Engineer: The surface this binder covers is mainly a helical stretch of a thermonuclease family protein from Propionivibrio. The binder is a 69-residue minibinder.

Target sequence: MSFRVFLKNLYCLIFSLAAGSAPAHADIVSGRVVAITDGNTLTLLDATNRRHKVRLAGIDAPELAQDFGQKARTNLSALAFNRQAVADCREFDRYQRELCLVTVSGKDIGLEQVRNGMAWLYPKFSVDQTPQARADYEQAEFQAKIRRFGLWNSKNPTPPWVWRHGLPEE

Starting binder sequence: QRTAEDEEDDEEREEMAQEAARFALQILARRAAQGGNISGEEAAEQDKFLAEIRQVIVDYFINEAKKAQ

Computed backbone of the complex, before any changes:
């Protein structure tokens, strides 16, 4: 019974197709990472000495007061602090903060935070994310879960959006 | 004798195995679309993930076989 359910799911998944949507706006910022605020927020200093506070798109790291919050911040610092970064900012969150894909030496550091178990995927993904990019992030989160990396080493970790609203854990 | 906690563990194990199978199909589809145009490092990372996925699925079936006695 269970094996046939897996086979049916396998066949159904093989033939799905998706089309990406066009980006609405691109805002590229290059600079040195001069501050790490938390596990998904950093500050770039550009060549004109302007500071840009940037949130990593598509992820949600534990709050600093939350379990694993400091570890998530420390891990982002290890990935990015005092290094040259490029931020591709294509949308804003509901608080009007720029949401950016940030790379350091060609590496997507938001994806690395997820891969290391330092951030969750954010349930309300941007429609600008390509299907392949979404698949990469989903795979990284699942891989971190099965490896028990970072926050996944806890039984029933609380998502940051639940923790912020004070909802009971399930 | 099976408890409510055992039933929750079985459901979680089945969900994990279903997700593992889905990710395996996504990796295989990506490779077919790429036609072998991936780096050796990328291919090795995909192979490692596939091996971990396989173990999740194998563990599910081992547990199911134990229940069937």
């Amino acid at each position: 019974m269970s094996f046939r359910v897996f086979l049916k799911n396998l066949y159904c998944l093989i033939f799905s197709l998706a089309a990406g949507s066009a980006p609405a706006h691109a805002d590229i910022v290059s600079g040195r990472v001069v501050a790490i605020t938390d596990g998904n927020t950093l500050t770039l200093l550009d060549a004109t000495n302007r500071r840009h506070k940037v949130r990593l798109a598509g992820i949600d790291a534990p709050e600093l007061a939350q379990d694993f919050g400091q570890k998530a911040r420390t891990n982002l610092s290890a990935l990015a602090f005092n290094r040259q970064a490029v931020a591709d900012c294509r949308e804003f969150d509901r608080y009007q903060r720029e949401l950016c894909l940030v790379t350091v030496s060609g590496k997507d550091i938001g994806l690395e935070q997820v891969r290391n178990g330092m951030a969750w995927l954010y349930p309300k993904f941007s429609v600008d994310q390509t299907p392949q990019a979404r698949a990469d992030y989903e795979q990284a989160e699942f891989q971190a879960k099965i490896r028990r990396f970072g926050l996944w080493n806890s039984k029933n970790p609380t998502p940051p959006w639940v923790w912020r609203h004070g909802l009971p854990e399930e | 004798q099976r408890t409510a906690e055992d039933e929750e563990d079985d459901e979680e194990r089945e969900e994990m195995a279903q997700e593992a199978a889905r990710f395996a199909l996504q990796i295989l589809a990506r490779r077919a679309a790429q036609g072998g145009n991936i780096s050796g490092e990328e291919a090795a990372e995909q192979d490692k993930f596939l091996a971990e996925i396989r173990q999740v699925i194998v563990d599910y079936f081992i547990n199911e076989a134990k229940k069937a006695q």

Analyst: That stretch of the target presents hydrophobic F142 and I146 among polar Q132, Q139 and Q143 and charged D136, E138 and R147. The binder lays its first and second helices against it. Every structure and binding outcome here is a computational estimate, and none has been measured.

Engineer: All substitutions are in the binder, and each mutant is compared with the baseline, the best design so far. Would A21G with R22K disrupt binding to the target?

Analyst: No, predicted binding looks undisturbed, so the baseline stays. On the first helix, position 21 has no steady target contact as alanine or glycine. K22 forms a salt bridge with target E138, which R22 only grazes, but the pair brings no net gain.

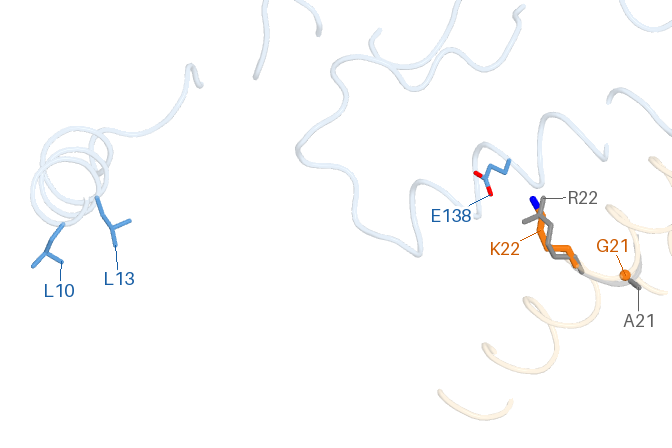
R22K and A21G near target L10, L13 and E138, with old side chains in gray, new ones in orange and target residues in blue. Throughout, dashed lines are the polar contacts of just the one model drawn; a bond that most other predictions lack is treated as absent in the text.

Engineer: Does E14R with E19Q leave binding intact?

Analyst: Yes, and it is predicted to improve it, so both enter the baseline. Position 14 makes no steady target contact either way, and Q19 rests on target F142 just as E19 does. These contacts don't explain the gain, though removing negative charge from an acidic helix may help.

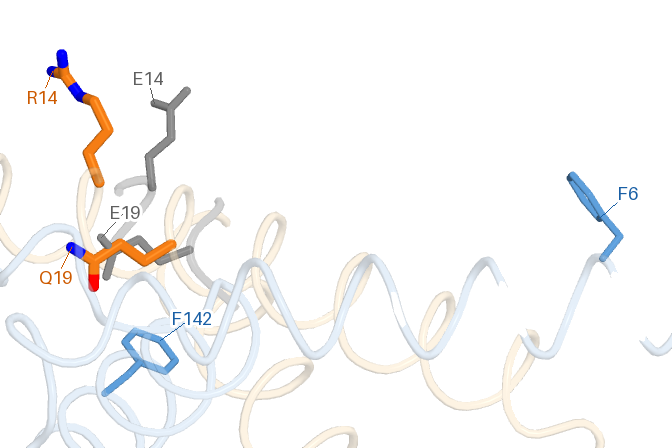
E19Q and E14R, shown with target F6 and F142.

Engineer: What is the expected outcome of E5Y with A20I?

Analyst: Probably greatly diminished binding, with no reliable bound structure. In the baseline, E5 forms a salt bridge with target K155 and A20 sits against target F142. Tyrosine lacks the charge, and isoleucine may be too bulky for alanine's space, but this mutant can't separate the two effects.

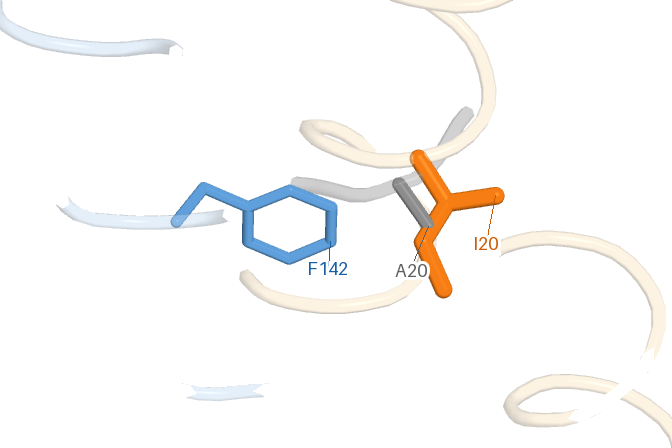
A20I beside target F142.

Engineer: Should R22N with F49L be avoided?

Analyst: Yes, predicted binding drops sharply. N22 loses the salt bridge that R22 makes with target E138 in this baseline. On the second helix, F49 lies across target Q139, F142, Q143 and I146, whereas L49 keeps only the glutamines. The smaller leucine seems unable to reach the hydrophobic patch, though either loss could matter.

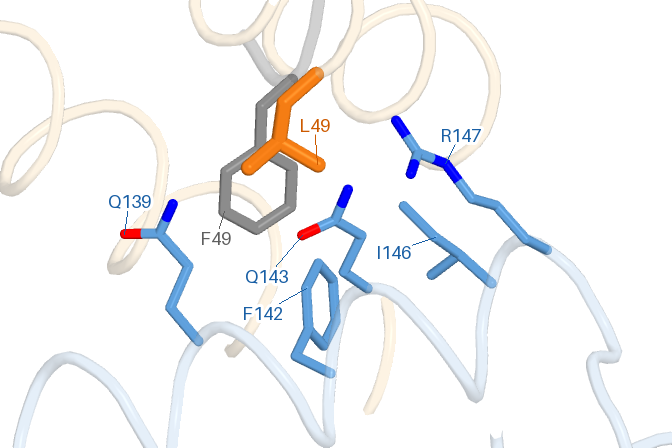
F49L with target Q139, F142, Q143, I146 and R147.

Engineer: So if I introduce E52D and V56I on the second helix, does binding go down?

Analyst: Yes, it is predicted to drop. D52 keeps the salt bridge to target R147, but its packing shifts from R147 to I146, which position 56 touches as either valine or isoleucine. Binder K48 now leans on R147, and binder E45 loses its bridge to it. The shorter acid may arrange these charges less favorably.

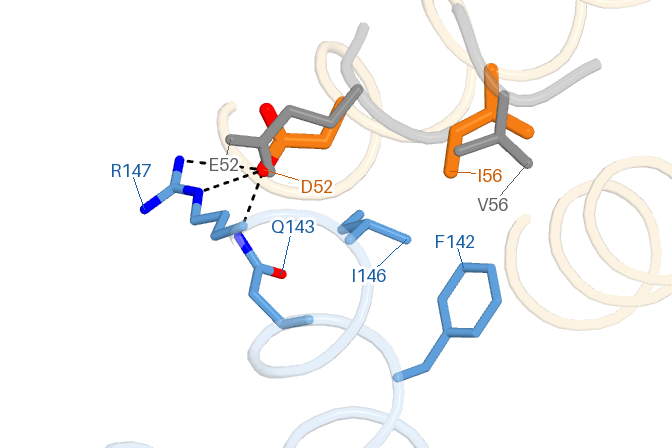
E52D and V56I with target F142, Q143, I146 and R147.

Engineer: Would I27L with E52Q disrupt binding?

Analyst: Yes, the prediction is severe disruption. L27, on the first helix, loses a faint contact with target Q139. Q52 hydrogen-bonds to target Q143 and touches I146, but cannot form the salt bridge with R147. Binder E45 also loses its bridge, and binder F49 leaves I146 as binder M16 reaches it. Leaving the arginine without acidic partners is a plausible cost.

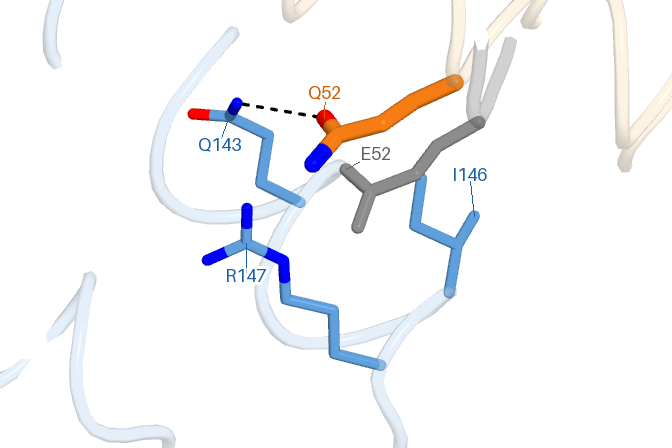
E52Q near target Q143, I146 and R147.

Engineer: Does A21V alone leave binding intact?

Analyst: Yes, and modelled binding improves, so V21 joins the baseline. Neither residue steadily touches the target, so the contacts offer no explanation. Any effect is presumably indirect, perhaps through packing within the binder.

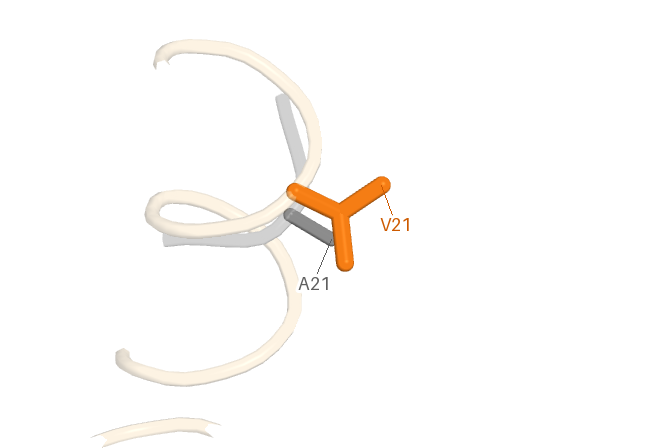
A21V, with no target residue close enough to be drawn.

Engineer: What should I expect from M16E with F49Y?

Analyst: Probably much weaker binding. On the first helix, E16 still meets target F142, but puts a charge where methionine offers a nonpolar surface. Y49 hydrogen-bonds to the backbone of target Q139 and packs against Q143 and I146, but leaves F142. Both changes may give that ring poorer cover, and the bridge from binder E5 to target K155 also disappears.

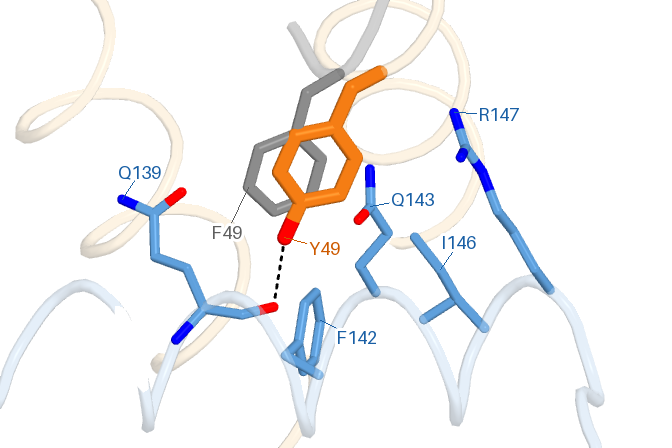
F49Y among target Q139, F142, Q143, I146 and R147.

Engineer: Should I avoid Q19M with E52R?

Analyst: Yes, computed binding falls steeply. M19 keeps the contact with target F142. R52 hydrogen-bonds to target Q143 and lies against I146 and R147, but replaces a salt bridge with positive charge beside that arginine. Repulsion is the likelier culprit, though binder R30 also loses its packing on target Q132.

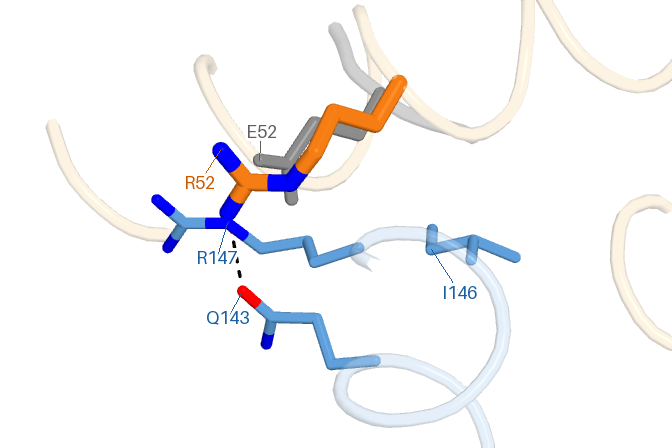
E52R alongside target Q143, I146 and R147.

Engineer: If I introduce E5M and K48I, does binding go down?

Analyst: No, it is predicted to hold steady, and the baseline is kept. M5 gives up the salt bridge to target K155. On the second helix, I48 merely brushes target R147, removing the lysine's like charge, while binder E52 gains a hydrogen bond to target Q143. The effects may cancel, or each may be minor.

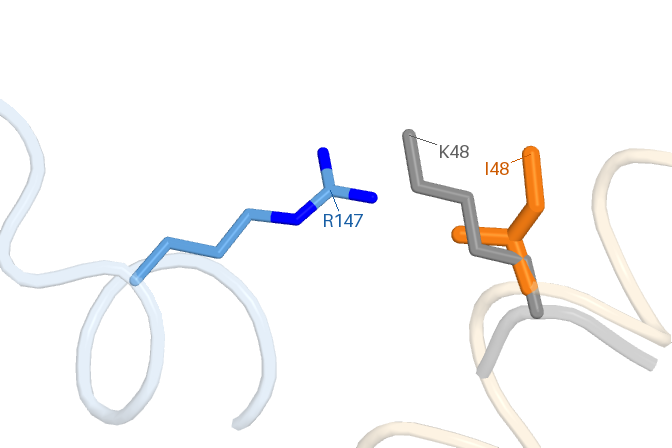
K48I next to target R147.

Engineer: Would F49T with E52N disrupt binding?

Analyst: Yes, heavily in the prediction, which finds no convincing placement for the binder. Threonine is far smaller than the ring that covers target Q139, F142 and Q143, and neutral asparagine cannot replace the salt bridge to R147. The second helix probably loses packing and charge pairing together.

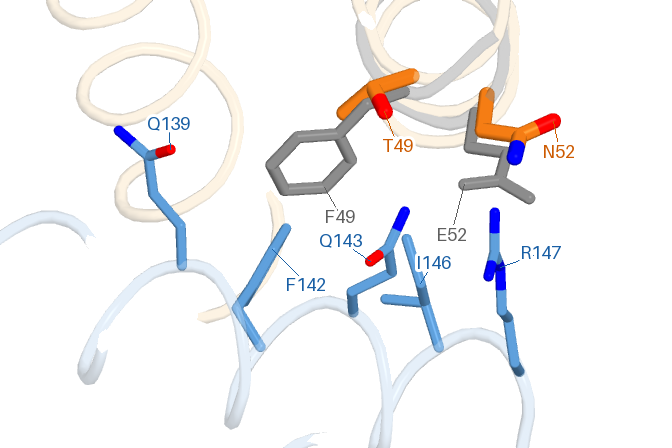
F49T and E52N, overlaid on the baseline's pose, with target Q139, F142, Q143, I146 and R147.

Engineer: Does F49V with V56R leave binding intact?

Analyst: No, it is predicted to impair it badly, and the bound arrangement is uncertain. Valine is hydrophobic but probably too short to span target Q139, F142 and Q143. R56 puts a long, charged side chain where valine just skims target I146. Either could be responsible.

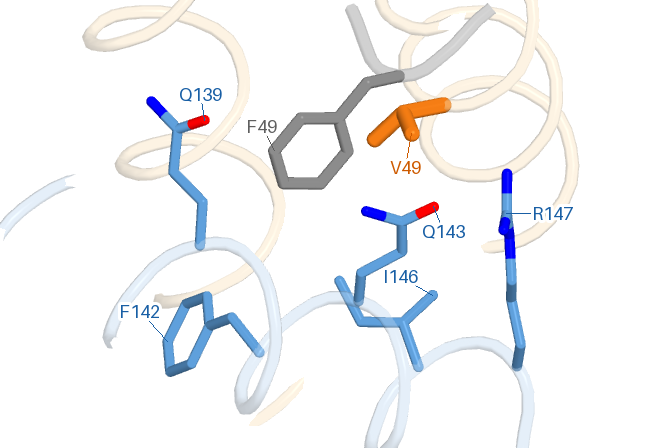
F49V with target Q139, F142, Q143, I146 and R147.

Engineer: What is the expected outcome of F23I with K48Q?

Analyst: Probably improved binding, and both are carried into the baseline. On the first helix, I23 keeps phenylalanine's contacts with target E138, Q139 and F142. Q48 removes the like charge beside target R147. Binder Q26 now packs against target A135 and hydrogen-bonds to E138, while binder I53 reaches F142. The smaller residue at 23 may let the helices settle closer, but neither substitution can take sole credit.

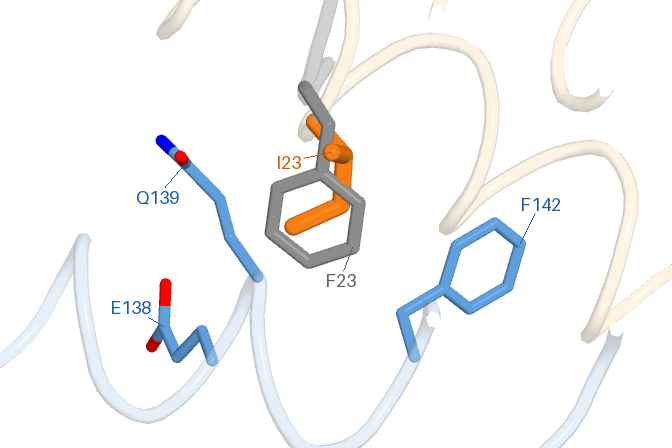
F23I against target E138, Q139 and F142.

Engineer: Should Q19E with Q26H be avoided?

Analyst: Yes, predicted binding drops. H26 only grazes target A135 and Q139, losing glutamine's hydrogen bonds to E138 and Q139, perhaps because a rigid ring cannot match a flexible amide's reach. E19 still touches target F142, but restores the acid that an earlier favorable pair removes, so it may contribute.

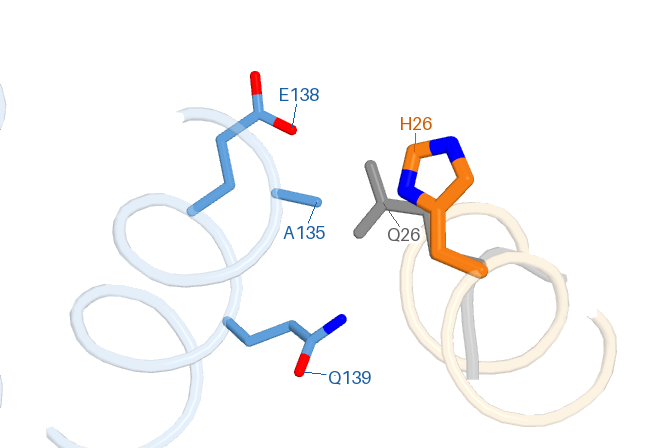
Q26H near target A135, E138 and Q139.

Engineer: So if I introduce A20L and R30I, does binding go down?

Analyst: Yes, it is expected to drop a long way, and no dependable complex emerges. In the baseline, R30 on the first helix packs against target Q132 and forms a salt bridge with D136, which isoleucine cannot do. Leucine may also crowd target F142, where A20 fits closely.

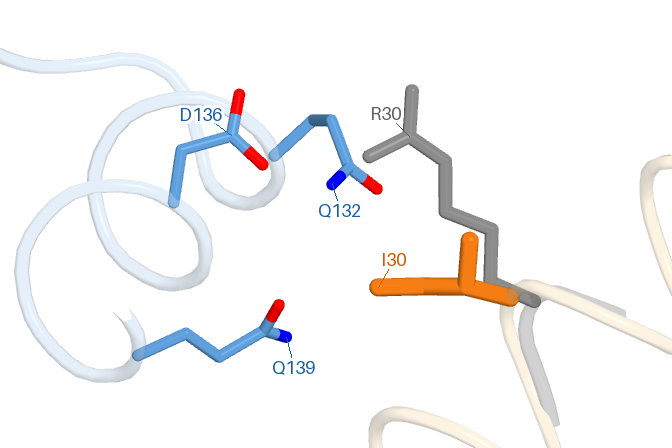
R30I, overlaid on the baseline's pose, with target Q132, D136 and Q139.

Engineer: Would A20Q by itself disrupt binding?

Analyst: Yes, predicted binding is severely disrupted, with no trustworthy pose. This isolates position 20, where alanine's methyl group meets target F142. Since the mutants carrying hydrophobic isoleucine or leucine fare just as poorly, size is a likelier cause than polarity.

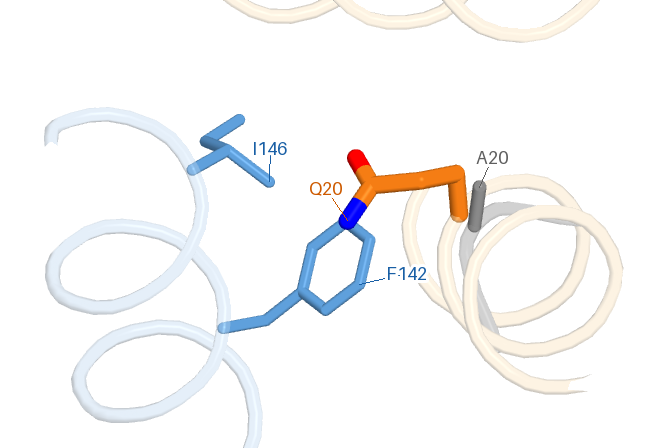
A20Q, overlaid on the baseline's pose, beside target F142 and I146.

Engineer: Does E5Q with E52A leave binding intact?

Analyst: No, modelled binding is impaired. Q5 loses the salt bridge to target K155, and A52 loses the one to R147, only brushing I146. Binder I23 and Q26 also lose packing on target E138 and A135, respectively. Because the E5M mutant holds steady without the K155 bridge, I suspect position 52 more.

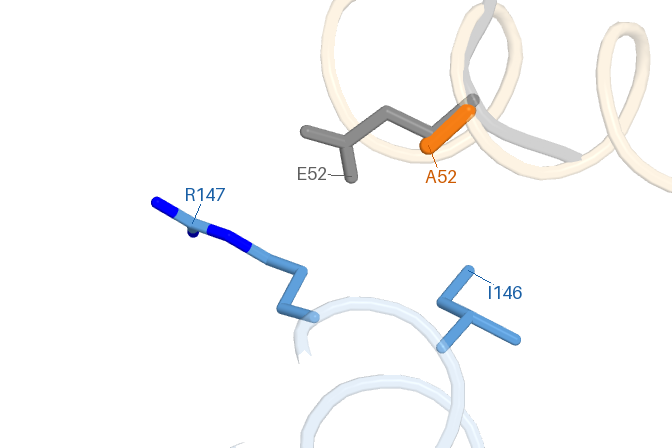
E52A near target I146 and R147.

Engineer: What is the likely outcome of A20E with Q48N?

Analyst: Probably greatly diminished binding, with no credible docked structure. Q48 makes only a glancing contact with target R147, so shortening it seems the lesser change. E20 brings bulk and charge against target F142, consistent with the other enlargements of A20.

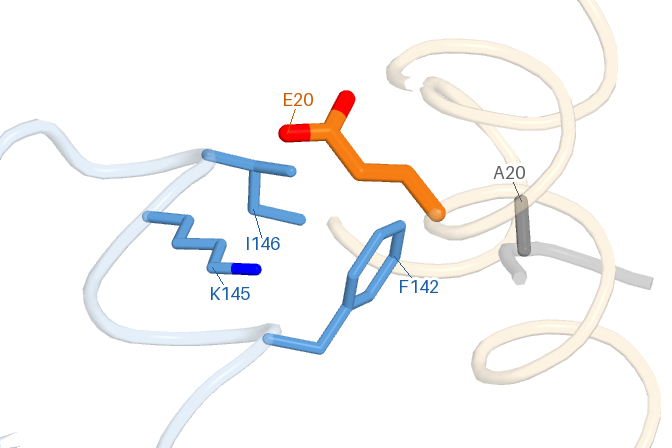
A20E, overlaid on the baseline's pose, with target F142, K145 and I146.

Engineer: Should E12R with F49Y be avoided?

Analyst: Yes, predicted binding drops. On the first helix, R12 gains a hydrogen bond to N156 in a target loop. Y49 hydrogen-bonds to the backbone at target Q139 and also bonds with Q143, keeping its packing on Q143 and I146, but again leaves F142. The new polar contacts apparently fail to repay the lost aromatic packing.

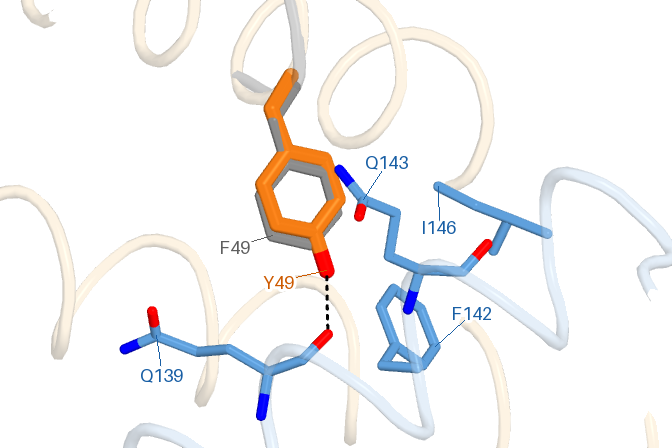
F49Y with target Q139, F142, Q143 and I146.

Engineer: Which design is best overall?

Analyst: The baseline carrying E14R, E19Q, A21V, F23I and K48Q. It has a confidently modelled interface and is predicted to bind far better than the start.

Final binder sequence: QRTAEDEEDDEERREMAQQAVRIALQILARRAAQGGNISGEEAAEQDQFLAEIRQVIVDYFINEAKKAQ

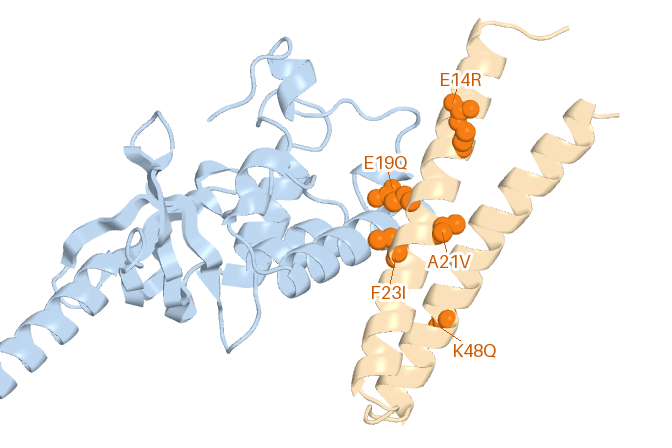
The final complex, with the target in pale blue, the binder in pale orange and side chains that differ from the start as orange spheres.

Engineer: What does this target want from a binder?

Analyst: The predictions favor close cover around target F142, supplied by binder M16, Q19, A20, I23, F49 and I53. Position 20 should stay small, and an aliphatic side chain serves well at 23. Phenylalanine is favored at 49, spanning target Q139, F142, Q143 and I146. Every mutant with a smaller residue or tyrosine there does worse, although each carries another substitution.

Around that core, they favor glutamate at 52 for target R147, with a neutral residue nearby at 48. They also favor keeping glutamine at 26 to hydrogen-bond with target E138 and Q139, and arginine at 30 for target D136, though these preferences also rest on paired changes. The bridge from binder E5 to target K155 looks less important, while V21 helps without steadily touching the target.

They argue against enlarging A20, shortening the acid at 52 or removing or reversing its charge, and trading packing on target F142 for extra hydrogen bonds.